# A nanobody against a bacterial PD(D/E)XK endonuclease domain

A phenylalanine on one strand of the target sits in the midst of this site, with framework, CDR2 and CDR3 side chains of the nanobody gathered against it. The target is a bacterial PD(D/E)XK endonuclease domain-containing protein, possibly just one domain of it. All structures and binding outcomes here are computed, and none has been measured.

Target sequence: MPTRQTKTIETTHQAMKNTAYENIVKGWLMQDGWQVFSPELDHGHQTDVLISDGDRYYRIQVKTVESKSKEHTVDRMWKDDNSIDAVVYFAHNSDWGLVAPAFKEKKRTLGHPDHFSFSKFSPKEFLAAFHSIPNG

Starting nanobody: DVQLVESGGGVVQPGGSLRLSCVASGYTFSRYGMGWYRQAPGKEREKVAHIFTDGSAQYADSAKGRFTISRDESKNTVYLQMNSLRPEDTAAYYCRALNIFDRGDYWGQGTLVTVSS

Predicted structure:
């Protein structure tokens, strides 16, 4: 667990962790050759990162999860399956992340068969998982 | 048109081995991640193994140490070597091809594996 050494209040520290993961995802996708955009105002569509391969656009949500277990169920945080294309989960207290397509059901287990894991310390594993996202 | 054709299923005794094959056509094989999934009667479909375009692989906990996924680029084929088979491995096994760049998500028709004494 990273040690907080700054004088910022705890709520600010917690908020900055998810923003840090958003920036990590942006950087990894930039190195993979994607055009990468940050929405200034997304009107509640839940897009944290927008990317393109020059032909199509993908709306990505980035979330931090507190569970150490992939049996944990997460809520869908977008209005419907048309508001984002993919979600990237980062486990707060574990070394794994997950890439998943936007799902339709209100709840889904982290271990769902459409999800692909990566090490939080491996851009290569992230990109491999990202490239395997089902059309969903 | 994309086709995935599985073969190699059959009936085997516990402790036995089978090798499943999935021959792919209709797309650039090297650009797709390939996976094996299974569904037992009355159960939800589960991922068994996935091999990425760089050759690295991930396995379900139930498959680790017993199953090996591999790919042969020259034959456009992905394999699942299944060793030390158990009755709970009885299922229909499906091949899947995935690539985000063309929104590719294709399934085979399945091959049946039955493990019984």
């Amino acid at each position: 667990m990273p040690t907080r050494q700054t004088k910022t209040i705890e709520t600010t520290h917690q908020a900055m962790k998810n923003t840090a993961y958003e920036n990590i995802v942006k950087g990894w996708l930039m190195q993979d050759g994607w055009q990468v955009f940050s929405p200034e105002l997304d009107h509640g569509h839940q897009t944290d990162v927008l990317i393109s391969d020059g032909d199509r656009y993908y709306r990505i949500q980035v979330k931090t999860v507190e569970s150490k277990s992939k049996e944990h169920t997460v809520d869908r945080m977008w209005k419907d399956d048309n508001s984002i294309d993919a979600v990237v989960y980062f486990a707060h207290n574990s070394d794994w992340g997950l890439v998943a397509p936007a799902f339709k059901e209100k709840k889904r287990t982290l271990g769902h068969p459409d999800h692909f894991s990566f090490s939080k310390f491996s851009p290569k594993e992230f990109l491999a998982a990202f490239h395997s996202i089902p059309n969903g | 048109d994309v086709q995935l054709v599985e073969s190699g299923g059959g009936v085997v005794q516990p402790g036995g081995s089978l090798r499943l094959s999935c021959v792919a056509s209709g797309y650039t094989f090297s650009r797709y991640g390939m996976g094996w999934y299974r569904q037992a009667p009355g159960k939800e479909r589960e991922k068994v193994a996935h091999i990425f375009t760089d050759g690295s692989a991930q396995y379900a906990d139930s498959a680790k140490g017993r199953f090996t996924i591999s790919r042969d680029e020259s034959k456009n084929t992905v394999y699942l070597q299944m060793n030390s088979l158990r009755p709970e491995d009885t299922a229909a096994y499906y091949c899947r091809a995935l690539n985000i760049f063309d929104r590719g998500d294709y399934w085979g028709q399945g091959t049946l594996v039955t493990v019984s004494s």

Numbering runs sequentially along each chain and follows no antibody scheme. That phenylalanine is target Phe116, and the site extends from it to a helix carrying His131 and Ser132 and on into the C-terminal tail. Each mutant is compared with the template, meaning the best design so far.

1. Changing binder aspartate 105 to threonine is predicted to reduce affinity sharply. Asp105, in CDR3, only grazes target Pro134 and Asn135, and threonine makes no lasting contact. Other contacts shift: binder Arg96 leaves target Pro134, and binder Ile100 gives up target Tyr58 for a backbone hydrogen bond to target Asn135. I suspect the aspartate helps set the shape of CDR3.

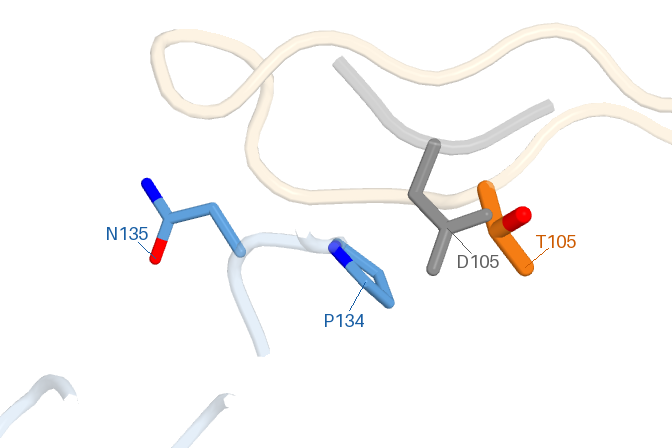
Binder aspartate 105 to threonine near target Pro134 and Asn135, with the old side chain gray, the new one orange and target residues blue. Only one of the repeated predictions is pictured each time, with dashes for its possible hydrogen bonds; the text counts only contacts that most of the models share.

2. Swapped into the template, glutamine 58 to glutamate severely impairs predicted binding. This CDR2 glutamine hydrogen-bonds to both the backbone and side chain of target Ser117, whereas the mutant cannot be placed reliably on the target. Glutamate has nearly the same shape but trades the amide's donor group for a negative charge, which probably spoils the pairing.

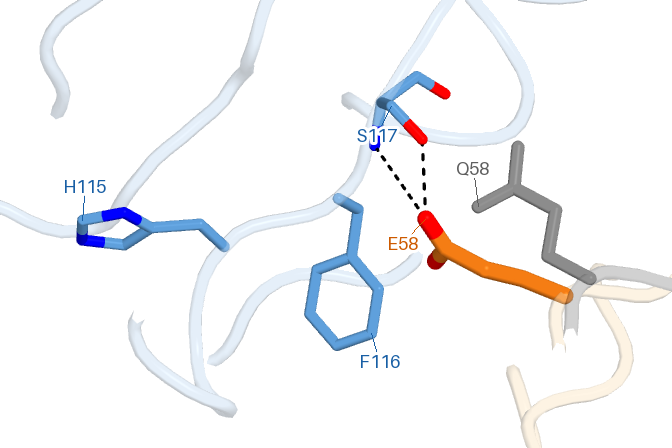
Binder glutamine 58 to glutamate, beside target His115, Phe116 and Ser117.

3. Should the binder carry arginine 96 to threonine, its affinity is expected to fall steeply. Arg96, at the base of CDR3, forms a salt bridge with target Asp114 and lies against target Pro134. No dependable complex emerges with threonine, which presumably lacks the charge and reach to serve the aspartate.

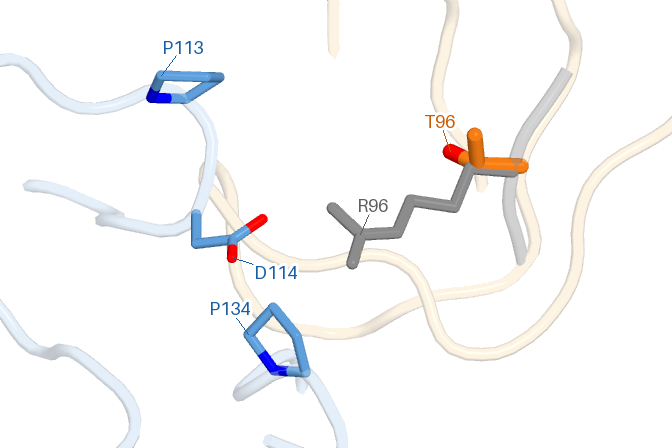
Binder arginine 96 to threonine, overlaid on the template's pose, with target Pro113, Asp114 and Pro134.

4. With aspartate 105 changed to arginine, the nanobody is modelled as a much looser binder than the template. Where aspartate just brushes the target's tail, arginine hydrogen-bonds to the backbone of target Gly136. Yet binder Arg96 again loses target Pro134, and binder Ile100 loses target Tyr58. The new bond apparently cannot pay for a disturbed loop.

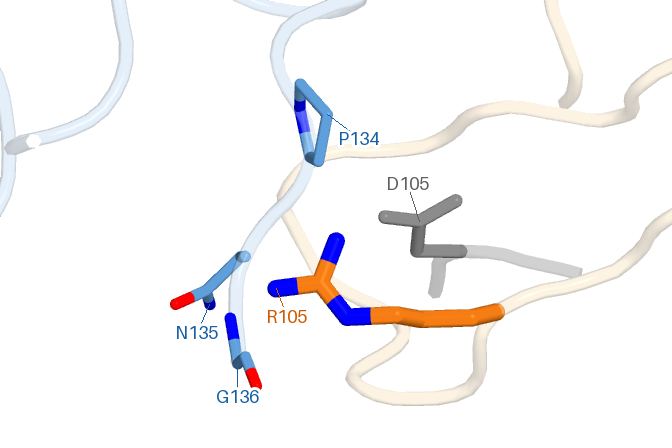
Binder arginine in place of aspartate 105, with target Pro134, Asn135 and Gly136.

5. The aspartate 105 to glutamate mutant behaves in the predictions as a badly compromised binder. Glutamate holds no persistent contact with the target, and the surrounding contacts rearrange as they do with threonine. Since the charge is retained, the short reach of aspartate seems to matter as well.

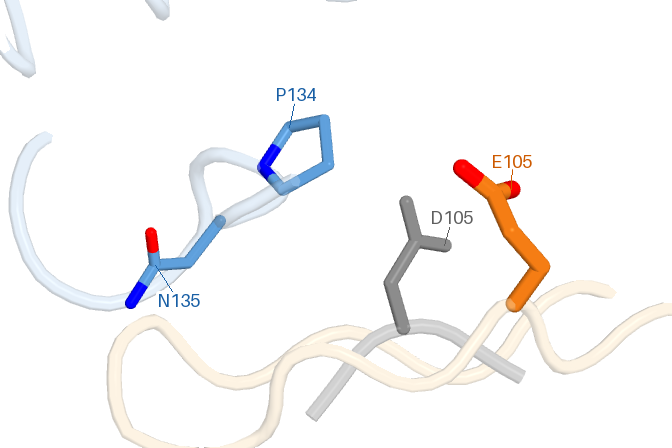
Binder aspartate 105 to glutamate, next to target Pro134 and Asn135.

6. In the modelled complex, arginine 96 to leucine is a strongly affinity-reducing substitution. The mutant has no trustworthy docking position. Leucine could in principle pack against target Pro134 as the arginine does, but it offers nothing to the carboxylate of target Asp114, which points to the salt bridge as the important part.

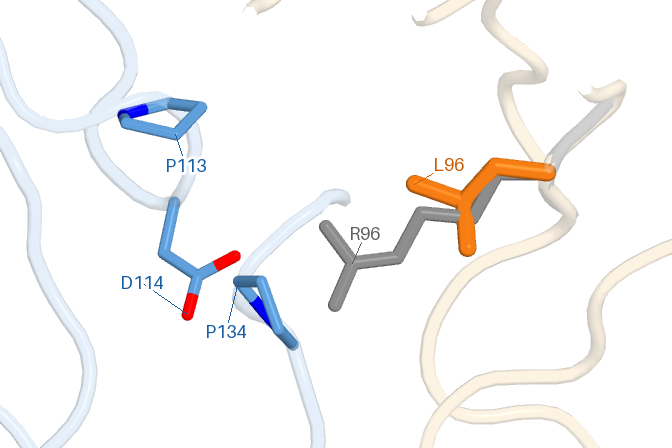
Binder arginine 96 to leucine, superposed on the template's pose, near target Pro113, Asp114 and Pro134.

7. Phenylalanine 52 to glutamine is predicted to lower affinity greatly. The CDR2 ring spans target Phe116 on the strand and target Ala128 and Ser132 on the helix. With glutamine, the binding mode becomes uncertain. A flexible, polar side chain is probably a poor cover for this largely nonpolar patch.

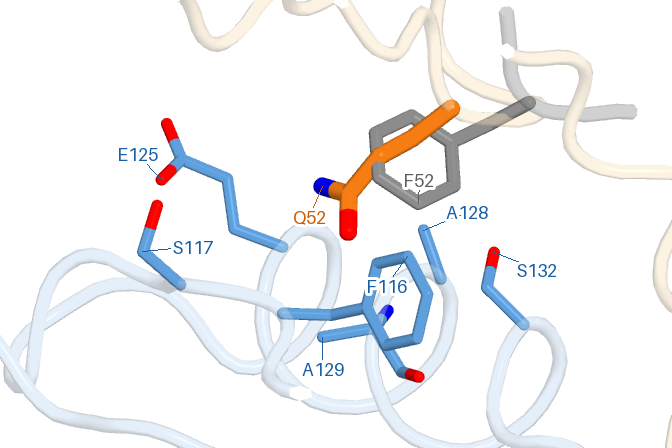
Binder phenylalanine 52 to glutamine, among target Phe116, Ser117, Glu125, Ala128, Ala129 and Ser132.

8. Introduced into the template, glycine 33 to serine boosts predicted binding. The CDR1 glycine scarcely reaches target Ser132, whereas the serine hydrogen-bonds to it. Binder His50 and Phe52 lose their contacts with Ser132, and binder Arg103 gains a salt bridge to target Asp55. The small hydroxyl may simply be a better-placed partner for Ser132 than the histidine is. This mutant becomes the template.

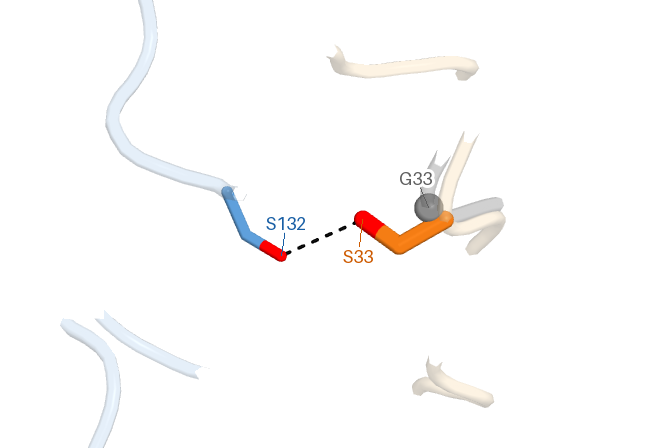
Binder glycine 33 to serine, facing target Ser132.

9. If the binder carries phenylalanine 52 to tryptophan, its computed affinity drops steeply. In the current template Phe52 rests on target Phe116 and Ala128, and the tryptophan mutant finds no convincing fit. Taken with the glutamine result, this suggests a space that needs a nonpolar ring but has no room for an indole.

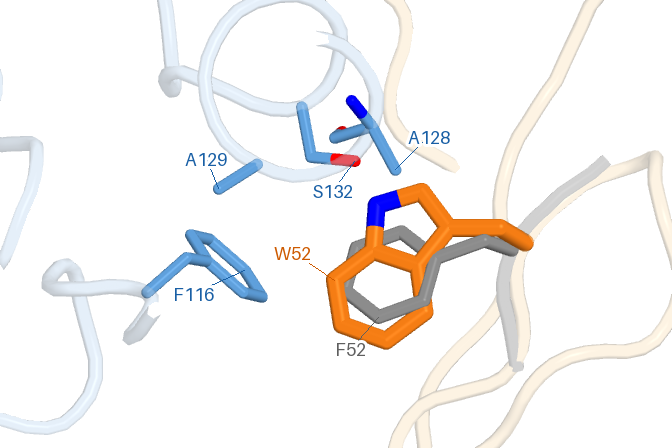
Binder phenylalanine 52 to tryptophan, laid onto the template's pose, with target Phe116, Ala128, Ala129 and Ser132.

10. Leucine 98 to tyrosine gives what is predicted to be a far looser binder. This CDR3 leucine nestles among target Phe116, Ser132 and Pro134, and with tyrosine the complex cannot be modelled with confidence. A long, rigid phenol is probably too much for a spot that suits a compact aliphatic group.

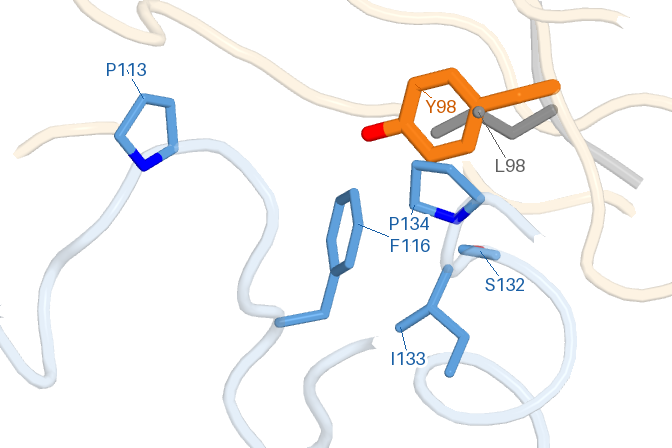
Binder leucine 98 to tyrosine, amid target Pro113, Phe116, Ser132, Ile133 and Pro134.

11. The aspartate 54 to glutamate mutant is computed to bind about as well as the template. Asp54, in CDR2, lies against target Lys124 and forms a salt bridge with it, while glutamate merely skims target Ala128. That ion pair seems to contribute little, as is common where water can compete. The template keeps its aspartate.

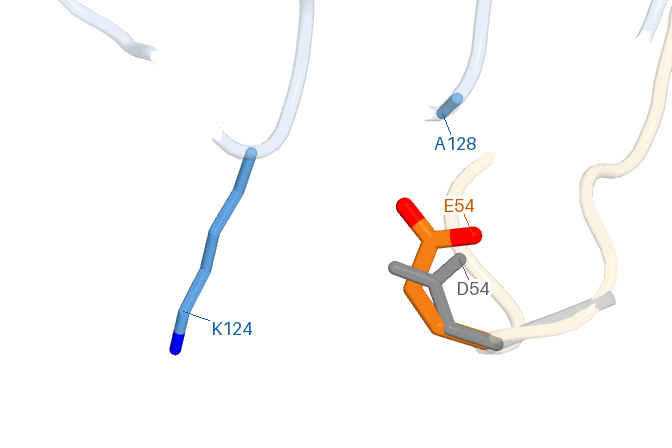
Binder aspartate 54 to glutamate, near target Lys124 and Ala128.

12. For the modelled complex, isoleucine 100 to leucine is roughly affinity-neutral. Ile100, in CDR3, packs against target Tyr58, Phe130, His131 and Ile133, and its backbone hydrogen-bonds to Tyr58 and to the backbone of His131. Leucine keeps the packing and the His131 bond and also touches target Trp34 and Asn135, but drops the Tyr58 bond. The pocket appears to accept either aliphatic shape, and isoleucine stays.

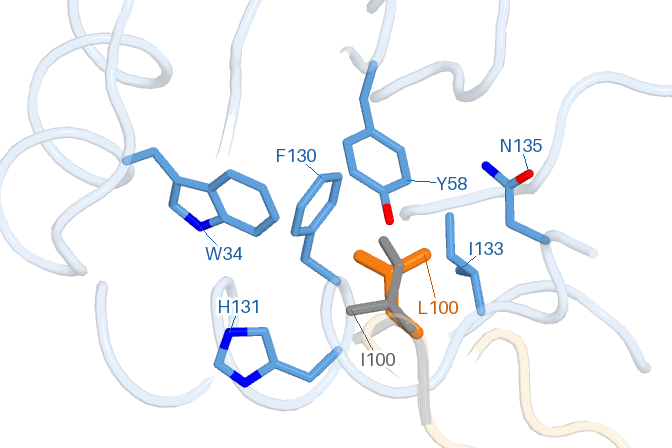
Binder isoleucine 100 to leucine, surrounded by target Trp34, Tyr58, Phe130, His131, Ile133 and Asn135.

13. Aspartate 105 to tyrosine is predicted to weaken binding greatly. In this template Asp105 rests against target Pro134, and so does the tyrosine. Elsewhere, despite some new contacts, binder Arg96, Leu98 and Ile100 come away from target Pro134, Phe116 and Tyr58, respectively. As with the other substitutions here, the cost seems to be indirect, arising from how CDR3 sits.

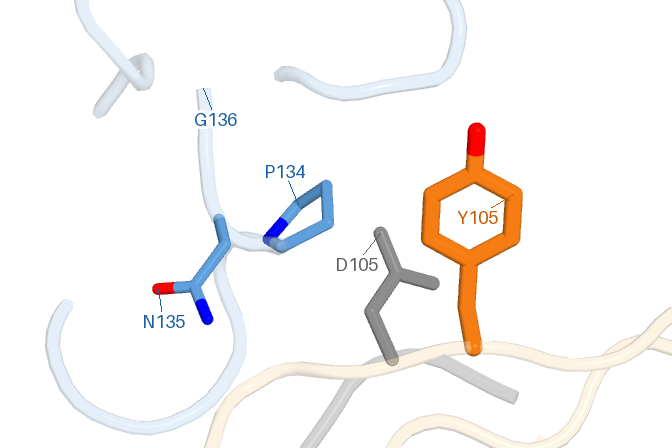
Binder aspartate 105 to tyrosine, alongside target Pro134, Asn135 and Gly136.

14. Placed in the template, arginine 96 to isoleucine heavily impairs modelled binding. No reliable arrangement of the two proteins results. Like threonine and leucine, isoleucine is short and uncharged, so the simplest reading is again that target Asp114 needs its cationic partner.

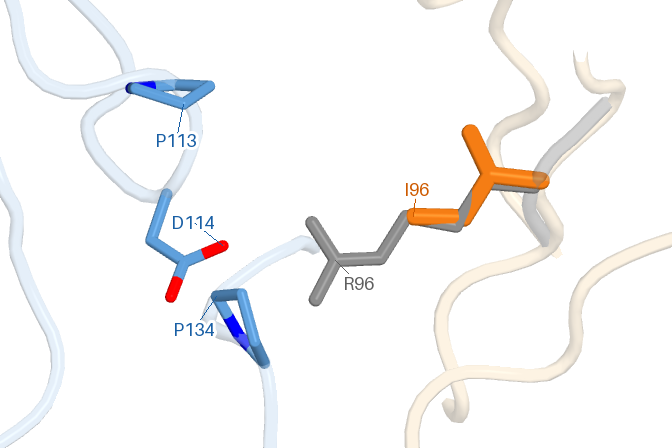
Binder arginine 96 to isoleucine, set on the template's pose, with target Pro113, Asp114 and Pro134.

15. Should the binder carry isoleucine 100 to phenylalanine, its affinity is expected to rise. The ring keeps isoleucine's packing partners and extends to target Asp85 and Asn135. The backbone stays bonded to target His131 and exchanges its bond to target Tyr58 for one to Asn135. Binder Asn99 and the backbone of binder Arg31 now also hydrogen-bond to His131, although binder Arg96 loses target Pro134 and binder Arg103 its salt bridge. The larger ring probably fills this aromatic pocket more fully. The mutant becomes the template.

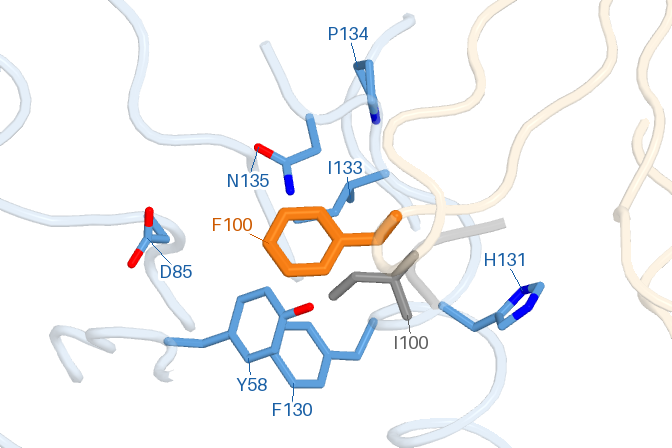
Binder isoleucine 100 to phenylalanine, with target Tyr58, Asp85, Phe130, His131, Ile133, Pro134 and Asn135.

16. With histidine 50 changed to isoleucine, the nanobody is predicted to be about as tight a binder as the template. Either side chain at this CDR2 position leans on target Phe116, though the mutant loses the hydrogen bond from binder Asn99 to target His131. With binder Ser33 serving target Ser132, packing may be all that position 50 needs to supply. Histidine is retained.

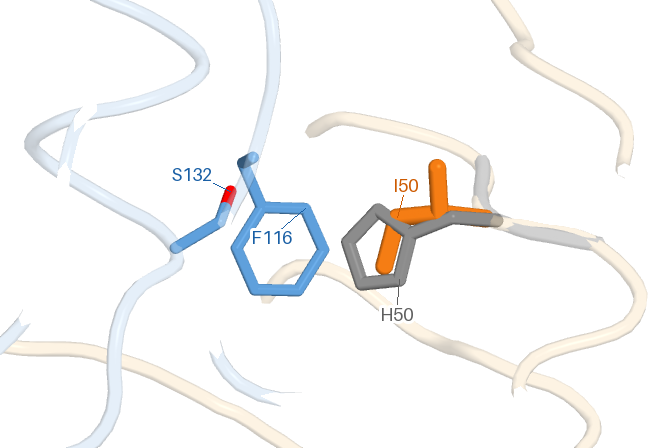
Binder histidine 50 to isoleucine, beside target Phe116 and Ser132.

17. The arginine 31 to asparagine mutant behaves in the model as essentially equivalent to the template. This CDR1 residue hydrogen-bonds to target His131 through its backbone, which asparagine does too, so the side chain likely matters little. The substitution is not carried forward.

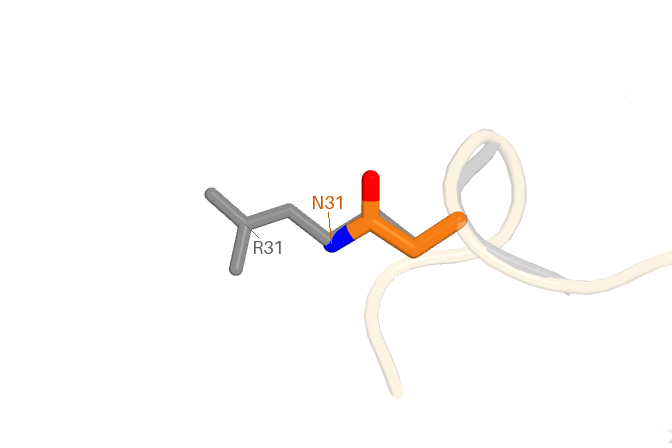
Binder arginine 31 to asparagine, with no target residue close enough to be drawn.

18. In the computed complex, phenylalanine 100 to glutamate is a severely affinity-reducing change. The ring's contacts with target Tyr58, Phe130, Ile133 and their neighbours give way to a binding mode too uncertain to interpret. Burying a carboxylate in a mostly hydrophobic pocket, with target Asp85 nearby, is probably costly.

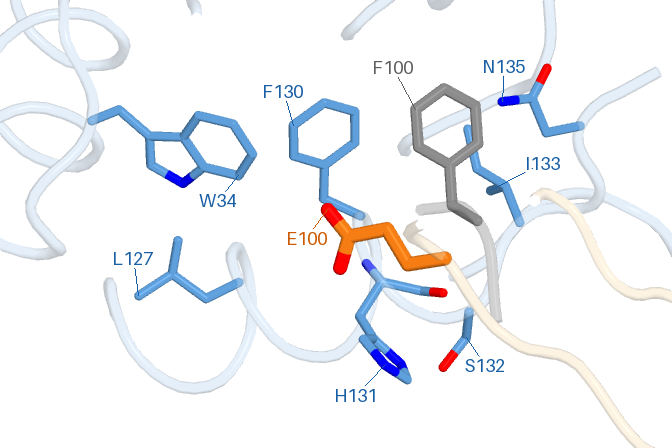
Binder phenylalanine 100 to glutamate, overlaid on the template's pose, with target Trp34, Leu127, Phe130, His131, Ser132, Ile133 and Asn135.

The best design overall is the mutant from step 15, which carries glycine 33 to serine and isoleucine 100 to phenylalanine. It is predicted to bind far better than the starting nanobody, and its interface is modelled with confidence.

Final nanobody: DVQLVESGGGVVQPGGSLRLSCVASGYTFSRYSMGWYRQAPGKEREKVAHIFTDGSAQYADSAKGRFTISRDESKNTVYLQMNSLRPEDTAAYYCRALNFFDRGDYWGQGTLVTVSS

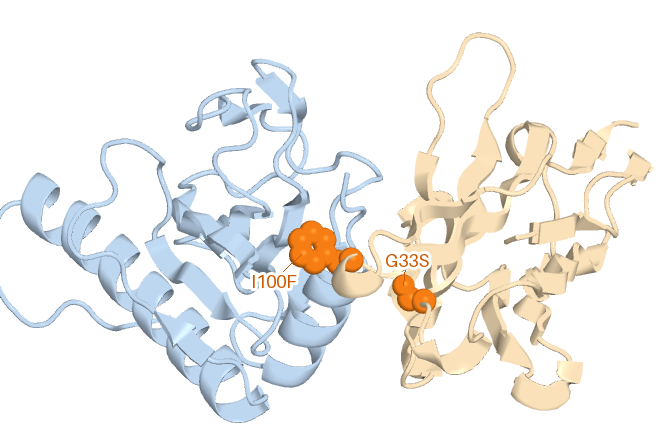
The whole final complex, with the target pale blue, the binder pale orange and the side chains that differ from the start as orange spheres.

For this target, the predictions favor a binder that covers two hydrophobic areas. Around target Phe116, they favor phenylalanine at binder position 52 and leucine at 98, while position 50 takes histidine or isoleucine. In the pocket lined by target Tyr58, Phe130 and Ile133, they favor a hydrophobic residue at binder position 100, with phenylalanine the best of those tried.

The favored polar partners are binder Arg96 for target Asp114, binder Gln58 for target Ser117 and binder Ser33 for target Ser132. Binder Asp105 is worth keeping despite its light contact, probably for the sake of CDR3's shape, whereas binder positions 31 and 54 tolerate the substitutions tried. The predictions argue against a negative charge at binder 58 or 100, a short uncharged residue at 96, a polar residue at 52 and a bulkier side chain at 52 or 98.